A nanobody against a nitroreductase, one replacement after another

The target is a protein annotated as a nitroreductase, and the chain used here may be a single domain of it.

Target sequence: MMNKKIYERYKKSVENDLRNYPYWLLAIETPGLGSPNRWGQIKQNGYSHTSTVEEDMLRDMEKSWKVDVITKVLGQLDPKSKKIIEEWYFRDIMTREEIQVSLNLDKNKFYYYRNRTLKKFMAALNYI

The binding site is a mostly helical surface, flanked by a proline-containing loop and the end of the chain. The binder is a nanobody, a single antibody domain with three variable loops, CDR1, CDR2 and CDR3, on a supporting framework.

Starting nanobody: QWQLVESGGGLVQAGGSLRLSCTASGFTVSNYAFAWYRQTAGNEREWVAFIYSNGITRYAKSVKGRFTISRDNAKNTVYLQMNSLKPEDTAVYYCATISPIYQGGVILHWGQGTPVTVSS

In silico complex, binder last:
Amino acid sequence: MMNKKIYERYKKSVENDLRNYPYWLLAIETPGLGSPNRWGQIKQNGYSHTSTVEEDMLRDMEKSWKVDVITKVLGQLDPKSKKIIEEWYFRDIMTREEIQVSLNLDKNKFYYYRNRTLKKFMAALNYI
Amino acid sequence: QWQLVESGGGLVQAGGSLRLSCTASGFTVSNYAFAWYRQTAGNEREWVAFIYSNGITRYAKSVKGRFTISRDNAKNTVYLQMNSLKPEDTAVYYCATISPIYQGGVILHWGQGTPVTVSS
């Protein structure tokens, strides 16, 4: 059984990844919107003081991998779990109660599906 | 053990073509983004091309339209097709990728490099 403090850290990391997923996917799929051709043109005083070309590359490679992993896990989820992730983390418009009503779930079942699904993401993203 | 091995470099005349290969072992090419970089003596590495996990590609301005990055999952290999080569393309070419590690970190992997010389 995972320590509660360690679980909560990984949960925060996964939740951050899920909230960023739509933006990362958009940037990857839209040439010119956040285009990586800036990598060959990023020069600040010759070289970056805040990030290097290598650091930018590493960050973009990590985003690409996480987008791929999250996309694959989403495709394997049951419909209720997928809907919870989409409404709660991606759109972030509906309240928990509104999501519960739309899926005919009580509070305990909502958190059960969400937490179970977060553990699937934790494993797939190599947090656990 | 994770490994990247570049090959296909050599001497070519300006206007010619070369195809570089980056073969991976210990992991699957289809799961990761890859980049090609190049380096001349005394300079930092310069980004050349990038392929995302989903197959979308991007290029540095200096090579766009002349170079093509691609992936062959069956051979676990990433390619850089270099056409209309110029003396300015002379460099050691490196491929790079990341691998995830337990507890959410990543490790950067570089190949050993393959030299390309474009004579005028």
């Amino acid at each position: 059984m995972m320590n509660k403090k360690i679980y909560e850290r990984y949960k925060k990391s996964v939740e951050n990844d899920l909230r960023n997923y739509p933006y990362w996917l958009l940037a990857i799929e839209t040439p010119g919107l956040g285009s990586p051709n800036r990598w060959g043109q990023i020069k600040q005083n010759g070289y970056s003081h805040t990030s290097t070309v290598e650091e930018d590359m590493l960050r973009d490679m990590e985003k690409s991998w996480k987008v791929d992993v999250i996309t694959k896990v989403l495709g394997q989820l049951d419909p209720k779990s997928k809907k919870i992730i989409e409404e709660w983390y991606f759109r972030d418009i509906m309240t928990r109660e509104e999501i519960q009503v739309s899926l005919n779930l009580d509070k305990n079942k909502f958190y059960y599906y969400r937490n179970r699904t977060l553990k699937k993401f934790m494993a797939a993203l190599n947090y656990i | 053990q994770w490994q990247l091995v570049e090959s296909g470099g050599g001497l070519v005349q300006a206007g010619g073509s070369l195809r570089l290969s980056c073969t991976a072992s210990g992991f699957t090419v289809s799961n990761y983004a890859f980049a090609w970089y190049r380096q001349t003596a005394g300079n930092e590495r310069e980004w050349v091309a990038f392929i995302y996990s989903n197959g979308i590609t991007r290029y540095a301005k200096s090579v766009k339209g002349r170079f093509t990055i691609s992936r062959d999952n069956a051979k676990n290999t990433v390619y850089l097709q270099m056409n209309s080569l110029k003396p300015e393309d002379t460099a050691v070419y490196y491929c790079a990728t990341i691998s995830p590690i337990y507890q959410g970190g990543v490790i950067l992997h570089w190949g050993q490099g393959t030299p390309v010389t474009v004579s005028s």

Numbering is sequential along each chain and follows no antibody scheme. All structures and outcomes here are computed predictions, so experiments could show something different.

At the center of the site, a target helix presents Met57, Leu58, Met61 and Trp65. The starting nanobody covers it with residues from all three CDRs and the framework. CDR2 also reaches target Ile28 and Pro36, while CDR3 hydrogen-bonds to the backbone of target Asn126. Each trial is compared with the parent sequence, meaning the best design up to that point, and every replacement is in the nanobody.

Trial 1. Asn31 to Asp with Pro100 to Phe is predicted to be unfavorable for binding. In the parent sequence, Asn31 in CDR1 hydrogen-bonds to target Lys72, and Pro100 in CDR3 rests against target Trp65. The variant cannot be placed reliably on the target, so its contacts are unknown. Aspartate could in principle pair with the lysine, while phenylalanine adds bulk and removes proline's restraint on the loop, but the two effects cannot be separated.

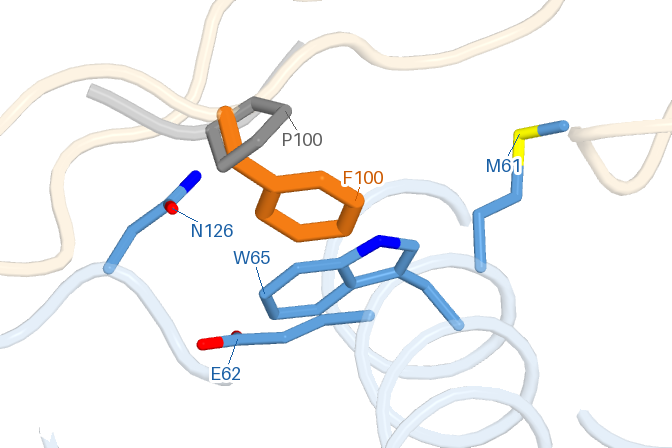
Pro100 to Phe near target Met61, Glu62, Trp65 and Asn126, with the old side chain gray, the new one orange and target residues blue. The close-ups each come from a single predicted structure, whose polar contacts are dashed; the description keeps to bonds found in a majority of the models.

Trial 2. Applied to the parent sequence, Val106 to Tyr disfavors predicted binding. This CDR3 valine fits against target Leu58 and Glu62, and no dependable complex emerges with tyrosine. A large ring may simply not fit where a compact, branched side chain meets the helix.

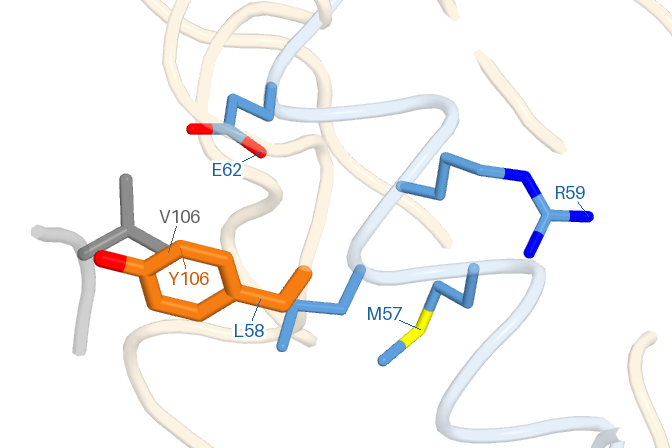
Val106 to Tyr, overlaid on the earlier pose, beside target Met57, Leu58, Arg59 and Glu62.

Trial 3. The variant with Arg58 to Tyr and Pro100 to Leu shows reduced binding in the model. Nanobody Arg58, in CDR2, hydrogen-bonds to the backbone of target Ile28 and lies against target Pro31 and Pro36. The variant's position is uncertain. Losing arginine's long reach could be responsible, as could disturbing the proline that meets target Trp65.

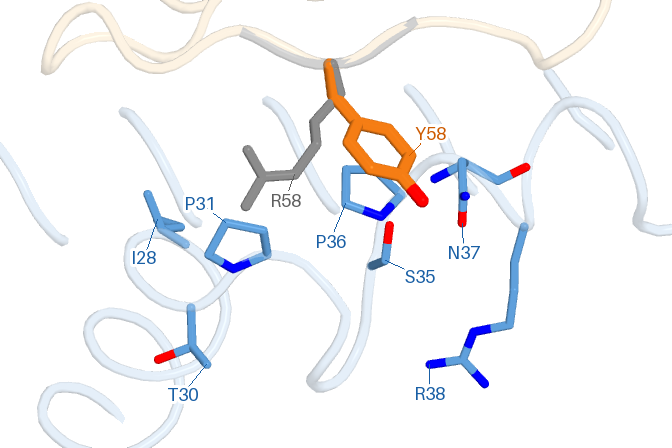
Arg58 to Tyr, overlaid on the earlier pose, near target Ile28, Thr30, Pro31 and Pro36.

Trial 4. By the model's reckoning, Ile56 to His with Ile101 to Thr makes a weaker binder than the parent sequence. Ile56 in CDR2 packs against target Ile28 and Glu29, whereas Ile101 in CDR3 only grazes target Asn126. Both replacements add polarity, and the variant has no well-defined placement. A lost hydrophobic contact with target Ile28 is plausible, though position 101 may matter too.

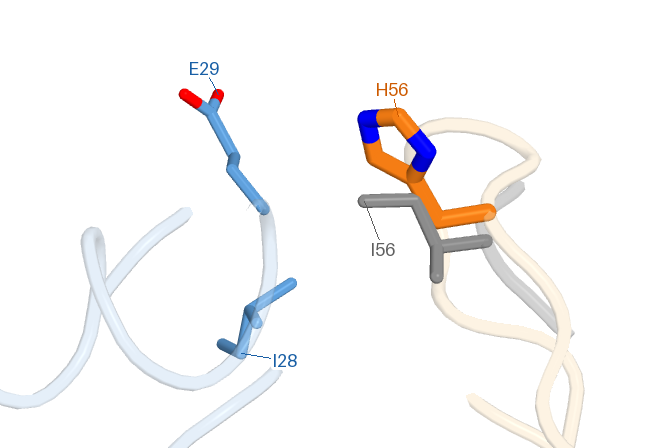
Ile56 to His beside target Ile28 and Glu29.

Trial 5. The replacement modeled here is Gln103 to Gly, and it appears to enhance binding. The CDR3 glutamine touches target Tyr10 and makes a backbone-to-backbone hydrogen bond with target Asn126. Glycine gives up the first contact but keeps the bond, and nanobody Ser53 gains a hydrogen bond to target Asp68. Glycine permits backbone angles that other residues resist, so it may let the loop meet the target with less strain. This variant becomes the parent sequence.

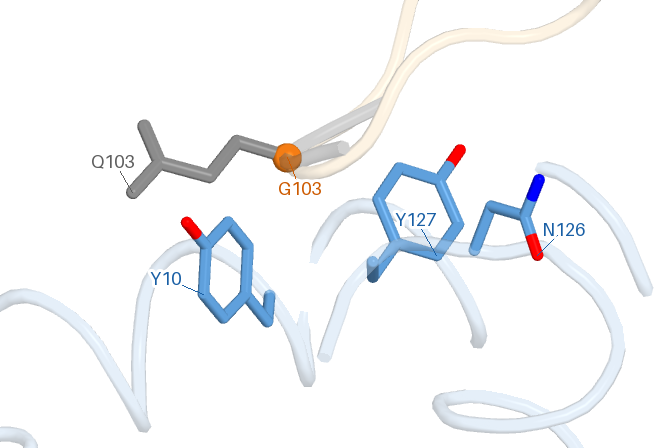
Gln103 to Gly near target Tyr10, Asn126 and Tyr127.

Trial 6. Ile98 to Gly is computed to be favorable. In the current parent sequence, this CDR3 isoleucine presses on target Met61 and Trp65, while glycine only brushes the methionine. Nanobody Tyr32 also loses contact with target Trp65. In exchange, nanobody Val106 and Leu108 both reach target Met61, and nanobody Arg58 adds a hydrogen bond to the backbone of target Thr30. Removing bulk seems to let neighboring side chains settle around the helix. Gly98 is carried forward with Gly103.

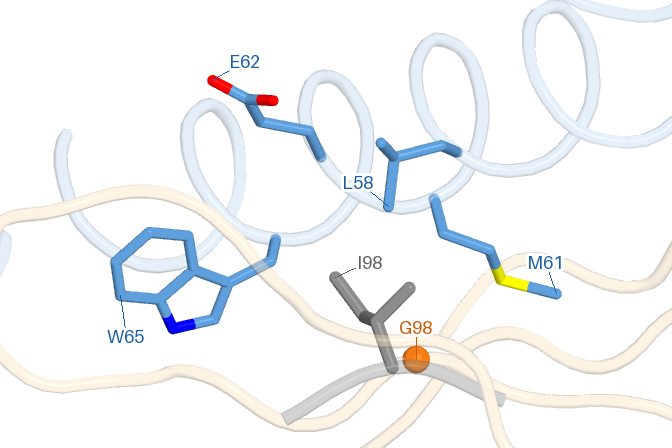
Ile98 to Gly facing target Leu58, Met61, Glu62 and Trp65.

Trial 7. Introduced into the new parent sequence, Ala33 to Asp strongly disfavors modeled binding. The CDR1 alanine lightly touches target Met61 and Ser64, and the aspartate variant yields no trustworthy complex. A likely difficulty is burying a negative charge next to that methionine and near target Asp60.

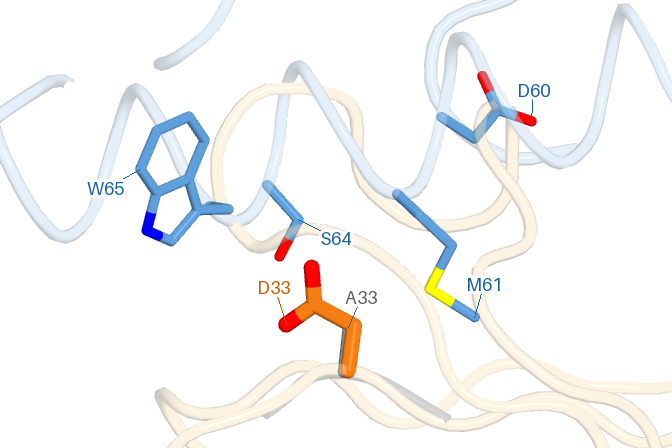
Ala33 to Asp, overlaid on the earlier pose, near target Asp60, Met61, Ser64 and Trp65.

Trial 8. The Ile101 to Leu variant shows greatly reduced predicted binding. The isoleucine makes only glancing contact with target Asn126, yet with its isomer the nanobody can no longer be positioned reliably. The contacts do not explain this. Isoleucine branches closer to the backbone than leucine, which may help shape CDR3.

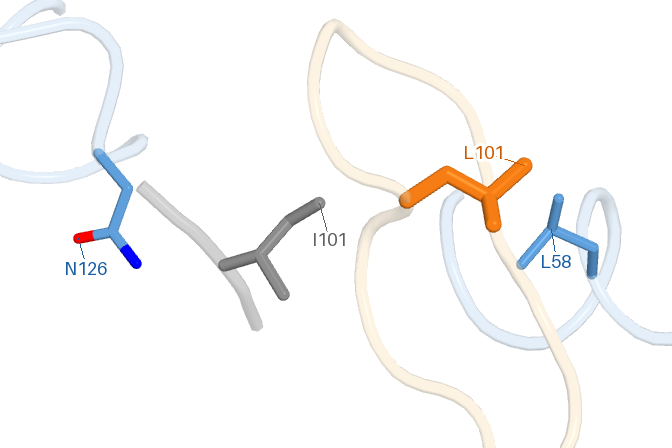
Ile101 to Leu, overlaid on the earlier pose, with target Leu58 and Asn126.

Trial 9. According to the model, Arg58 to Tyr on its own gives a far weaker binder than the parent sequence. The arginine now hydrogen-bonds to the backbones of target Ile28 and Thr30, and no clear binding arrangement is found with tyrosine. Arginine's guanidinium group can donate to several carbonyl oxygens at once, a job that a single hydroxyl on a rigid ring probably cannot take over.

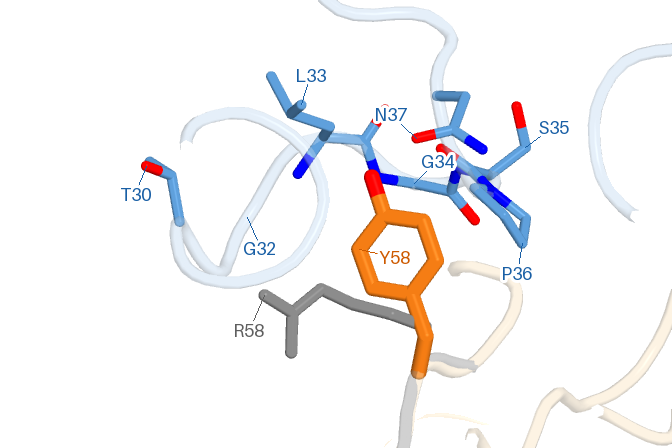
Arg58 to Tyr, overlaid on the earlier pose, along target Thr30, Gly34, Ser35 and Pro36.

Trial 10. Modeled next is Ile101 to Gly with Gly104 to Arg, and the pair appears to impair binding severely. Gly104 in the parent sequence makes a backbone-to-backbone hydrogen bond with target Asn126. Arginine loses it and only skims target Glu62 and Tyr127, while nanobody Tyr102 comes away from target Ile128. New hydrogen bonds, from the Gly101 backbone to target Asn126 and from nanobody Arg58 to the backbone of target Ala27, do not compensate. Moving a glycine within the loop may reshape its tip, though neither replacement can be blamed alone.

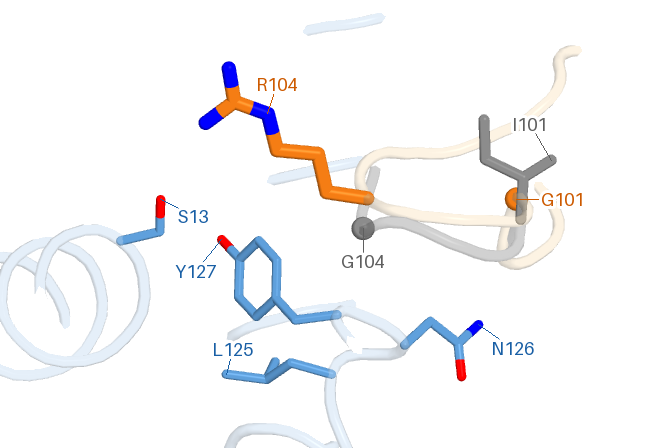
Gly104 to Arg and Ile101 to Gly near target Ser13, Leu125, Asn126 and Tyr127.

Trial 11. For Tyr52 to Ile, the prediction is unfavorable. The CDR2 tyrosine lies against target Ile28 and Ser64, bridging two parts of the site. The variant docks differently, with isoleucine meeting target Pro22, Leu25 and Leu26. These are reasonable hydrophobic partners, but the shift suggests that the aromatic ring helps hold the preferred orientation.

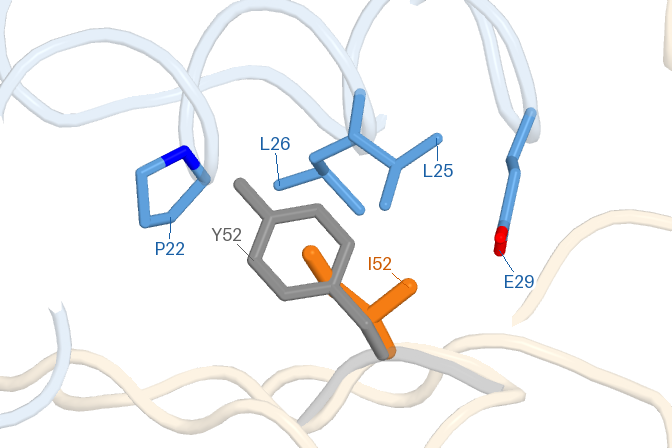
Tyr52 to Ile, with the old binder overlaid on the new pose, near target Pro22, Leu25, Leu26 and Glu29.

Trial 12. Applied together, Ala35 to Ile and Phe50 to Leu heavily disfavor computed binding. Ala35 contacts target Met57, and Phe50 spans target Pro36, Asp60 and Met61. The model cannot settle on a complex for the variant. Isoleucine may crowd the helix, leucine may cover less than the flat ring does, or both.

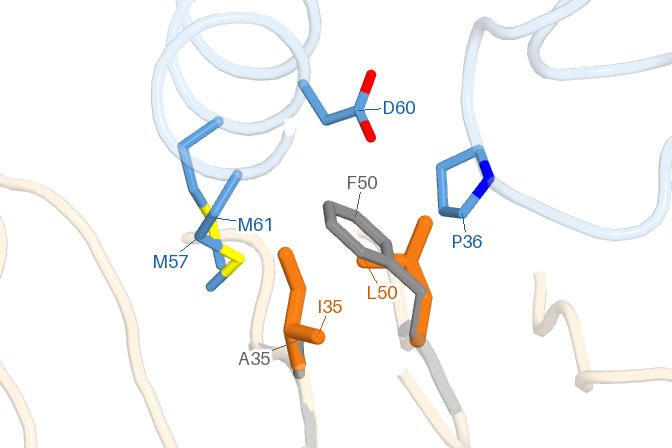
Phe50 to Leu and Ala35 to Ile, overlaid on the earlier pose, with target Pro36, Met57, Asp60 and Met61.

Trial 13. The Ser53 to Tyr variant shows much poorer binding in the prediction. In this parent sequence the CDR2 serine sits just within reach of target Ser64 and Asp68, both of which it hydrogen-bonds to in earlier designs. Tyrosine's contacts cannot be assigned. It keeps a hydroxyl but carries it much farther out, on a ring probably too large for this polar spot.

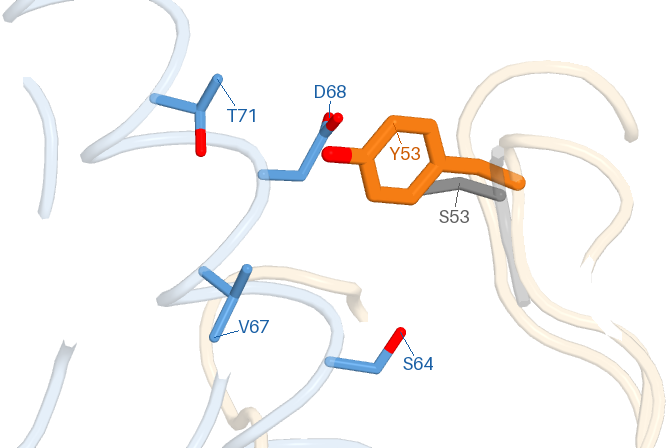
Ser53 to Tyr, overlaid on the earlier pose, near target Ser64, Val67, Asp68 and Thr71.

Trial 14. The model rates Ala33 to Phe with Gly98 to Val a far weaker binder than the parent sequence. Both small residues lie at the edge of contact with target Met61, and Ala33 is also near target Ser64. The variant has no reliable placement. Crowding around the methionine would agree with trials 6 and 7, although this pair does not reveal each replacement's share.

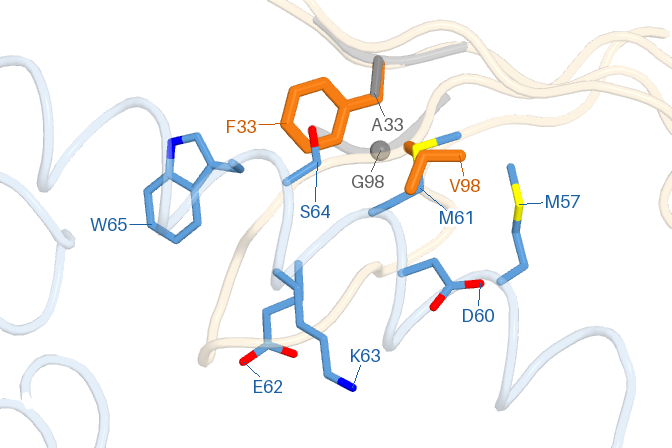
Ala33 to Phe and Gly98 to Val, overlaid on the earlier pose, facing target Met57, Met61, Ser64 and Trp65.

Trial 15. Here the model is given Ile101 to Arg, which appears to impair binding sharply. As with leucine, a residue that hardly touches target Asn126 is replaced and the complex becomes uncertain. Since a similar side chain and a very different one both fare badly, charge alone is an unlikely explanation, and a role in loop shape remains plausible.

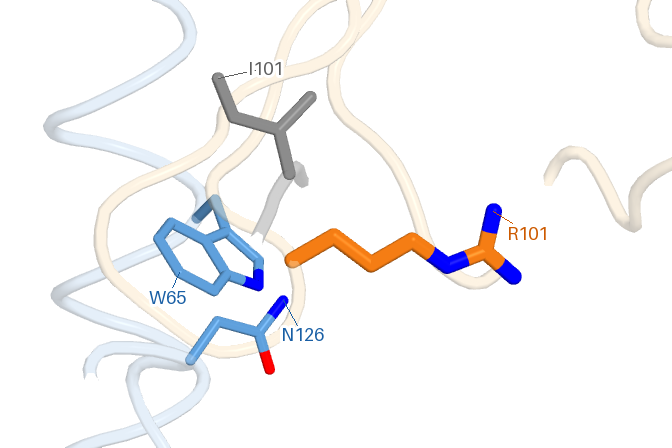
Ile101 to Arg, overlaid on the earlier pose, near target Trp65 and Asn126.

Trial 16. Tyr102 to Pro with Leu108 to Val is predicted to be highly unfavorable. Tyr102 leans on target Ile128, whereas proline only grazes target Asn126. Leu108 covers target Glu54, Met57, Leu58 and Met61, but the shorter valine keeps just the middle two. Nanobody Val106 also loses target Met61. Nanobody Ala33 picks up that methionine and Ser53 gains hydrogen bonds to target Ser64, but these seem a poor trade for thinner packing at both CDR3 positions.

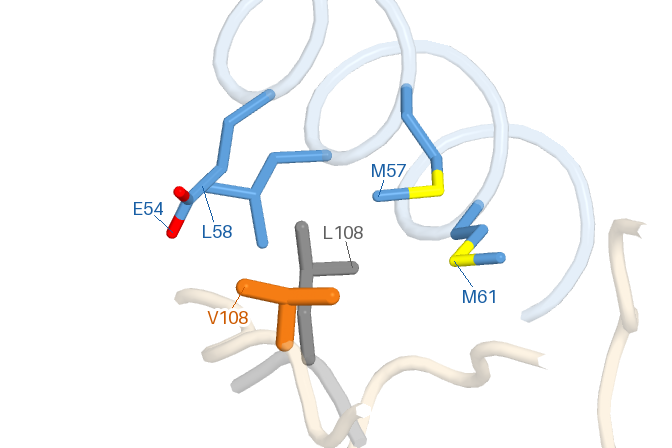
Leu108 to Val against target Glu54, Met57, Leu58 and Met61.

Trial 17. In the parent sequence, Thr97 to Tyr strongly disfavors predicted binding. The threonine, at the base of CDR3, has only slight contact with target Met57 and Met61, and the variant's docking is unresolved. Lost contacts explain little, so the large ring may instead disturb how the loop sits on the nanobody.

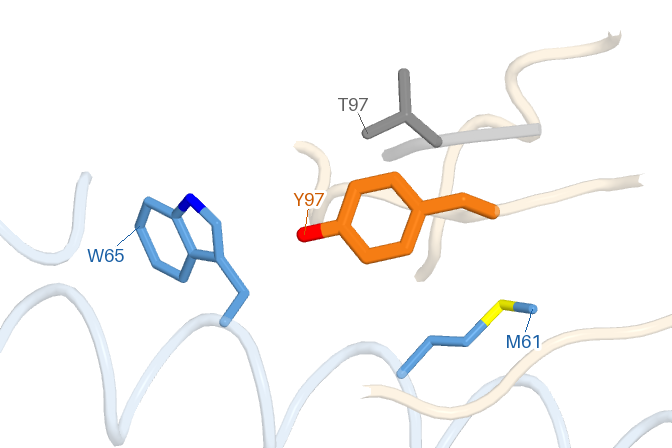
Thr97 to Tyr near target Met61 and Trp65.

Trial 18. The variant with Phe34 to Thr and Ile107 to Glu shows improved binding in the model. Before and after, position 34 only brushes target Met61 and position 107 only brushes target Leu58. Nanobody Gly104 even loses its backbone hydrogen bond with target Asn126. The contacts do not account for the gain, which may arise within the nanobody and could come from either replacement. Both are kept.

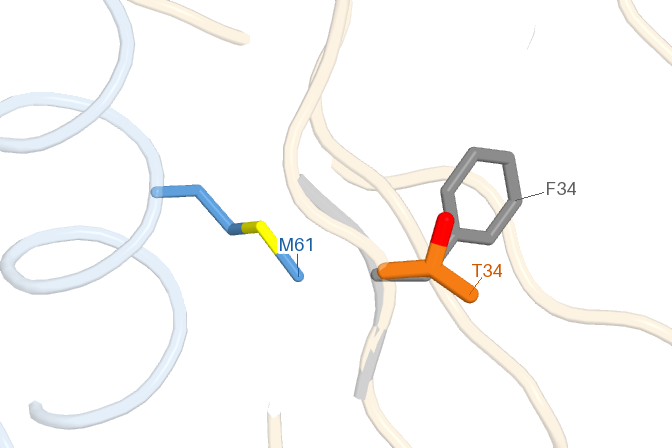
Phe34 to Thr near target Met61.

The best design overall is that of trial 18, which combines Phe34 to Thr, Ile98 to Gly, Gln103 to Gly and Ile107 to Glu. It is predicted to bind far better than the starting nanobody, and its interface is modeled with confidence.

Final nanobody: QWQLVESGGGLVQAGGSLRLSCTASGFTVSNYATAWYRQTAGNEREWVAFIYSNGITRYAKSVKGRFTISRDNAKNTVYLQMNSLKPEDTAVYYCATGSPIYGGGVELHWGQGTPVTVSS

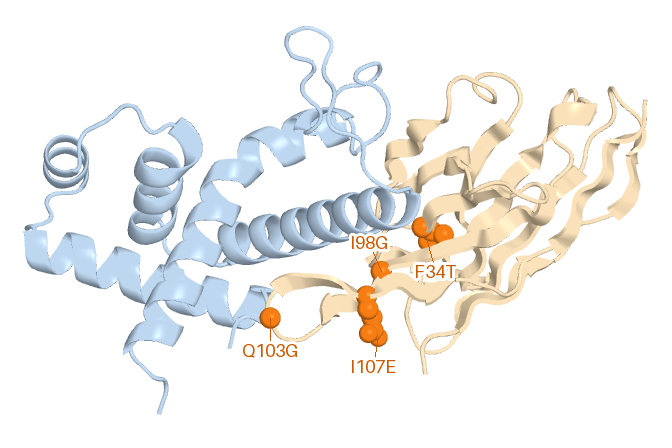
The final complex, with the target pale blue, the nanobody pale orange and the side chains that differ from the start as orange spheres.

What does this target want from a binder? The predictions favor close hydrophobic cover for its helix. Nanobody Val106 and Leu108 enclose target Leu58 and Met61, Phe50 links that methionine to target Pro36, and Pro100 meets target Trp65. Framework aromatics extend the surface, with Tyr37 and Trp110 on target Met57 and Trp47 on target Pro36, although these are not varied here. Where the nanobody passes close to the helix, small residues are preferred: Ala33, Gly98 and Ser53, the last hydrogen-bonding to target Asp68.

On the flanks, the predictions favor bonds to the target's backbone. Nanobody Arg58 reaches target Ile28 and Thr30, with aromatic Tyr52 and hydrophobic Ile56 packing nearby. At the CDR3 tip, Gly103 pairs with the backbone of target Asn126, while the backbone of Gly104 bonds to target Lys66. Polar residues at nanobody positions 34 and 107 are favored as a pair.

The replacements to avoid, by these predictions, are a negative charge at nanobody position 33, a bulky tyrosine at 53, 58, 97 or 106, and the loss of the ring at 52. Ile101 is also best left alone, since every variant that replaces it is predicted to bind less well, even though it hardly touches the target.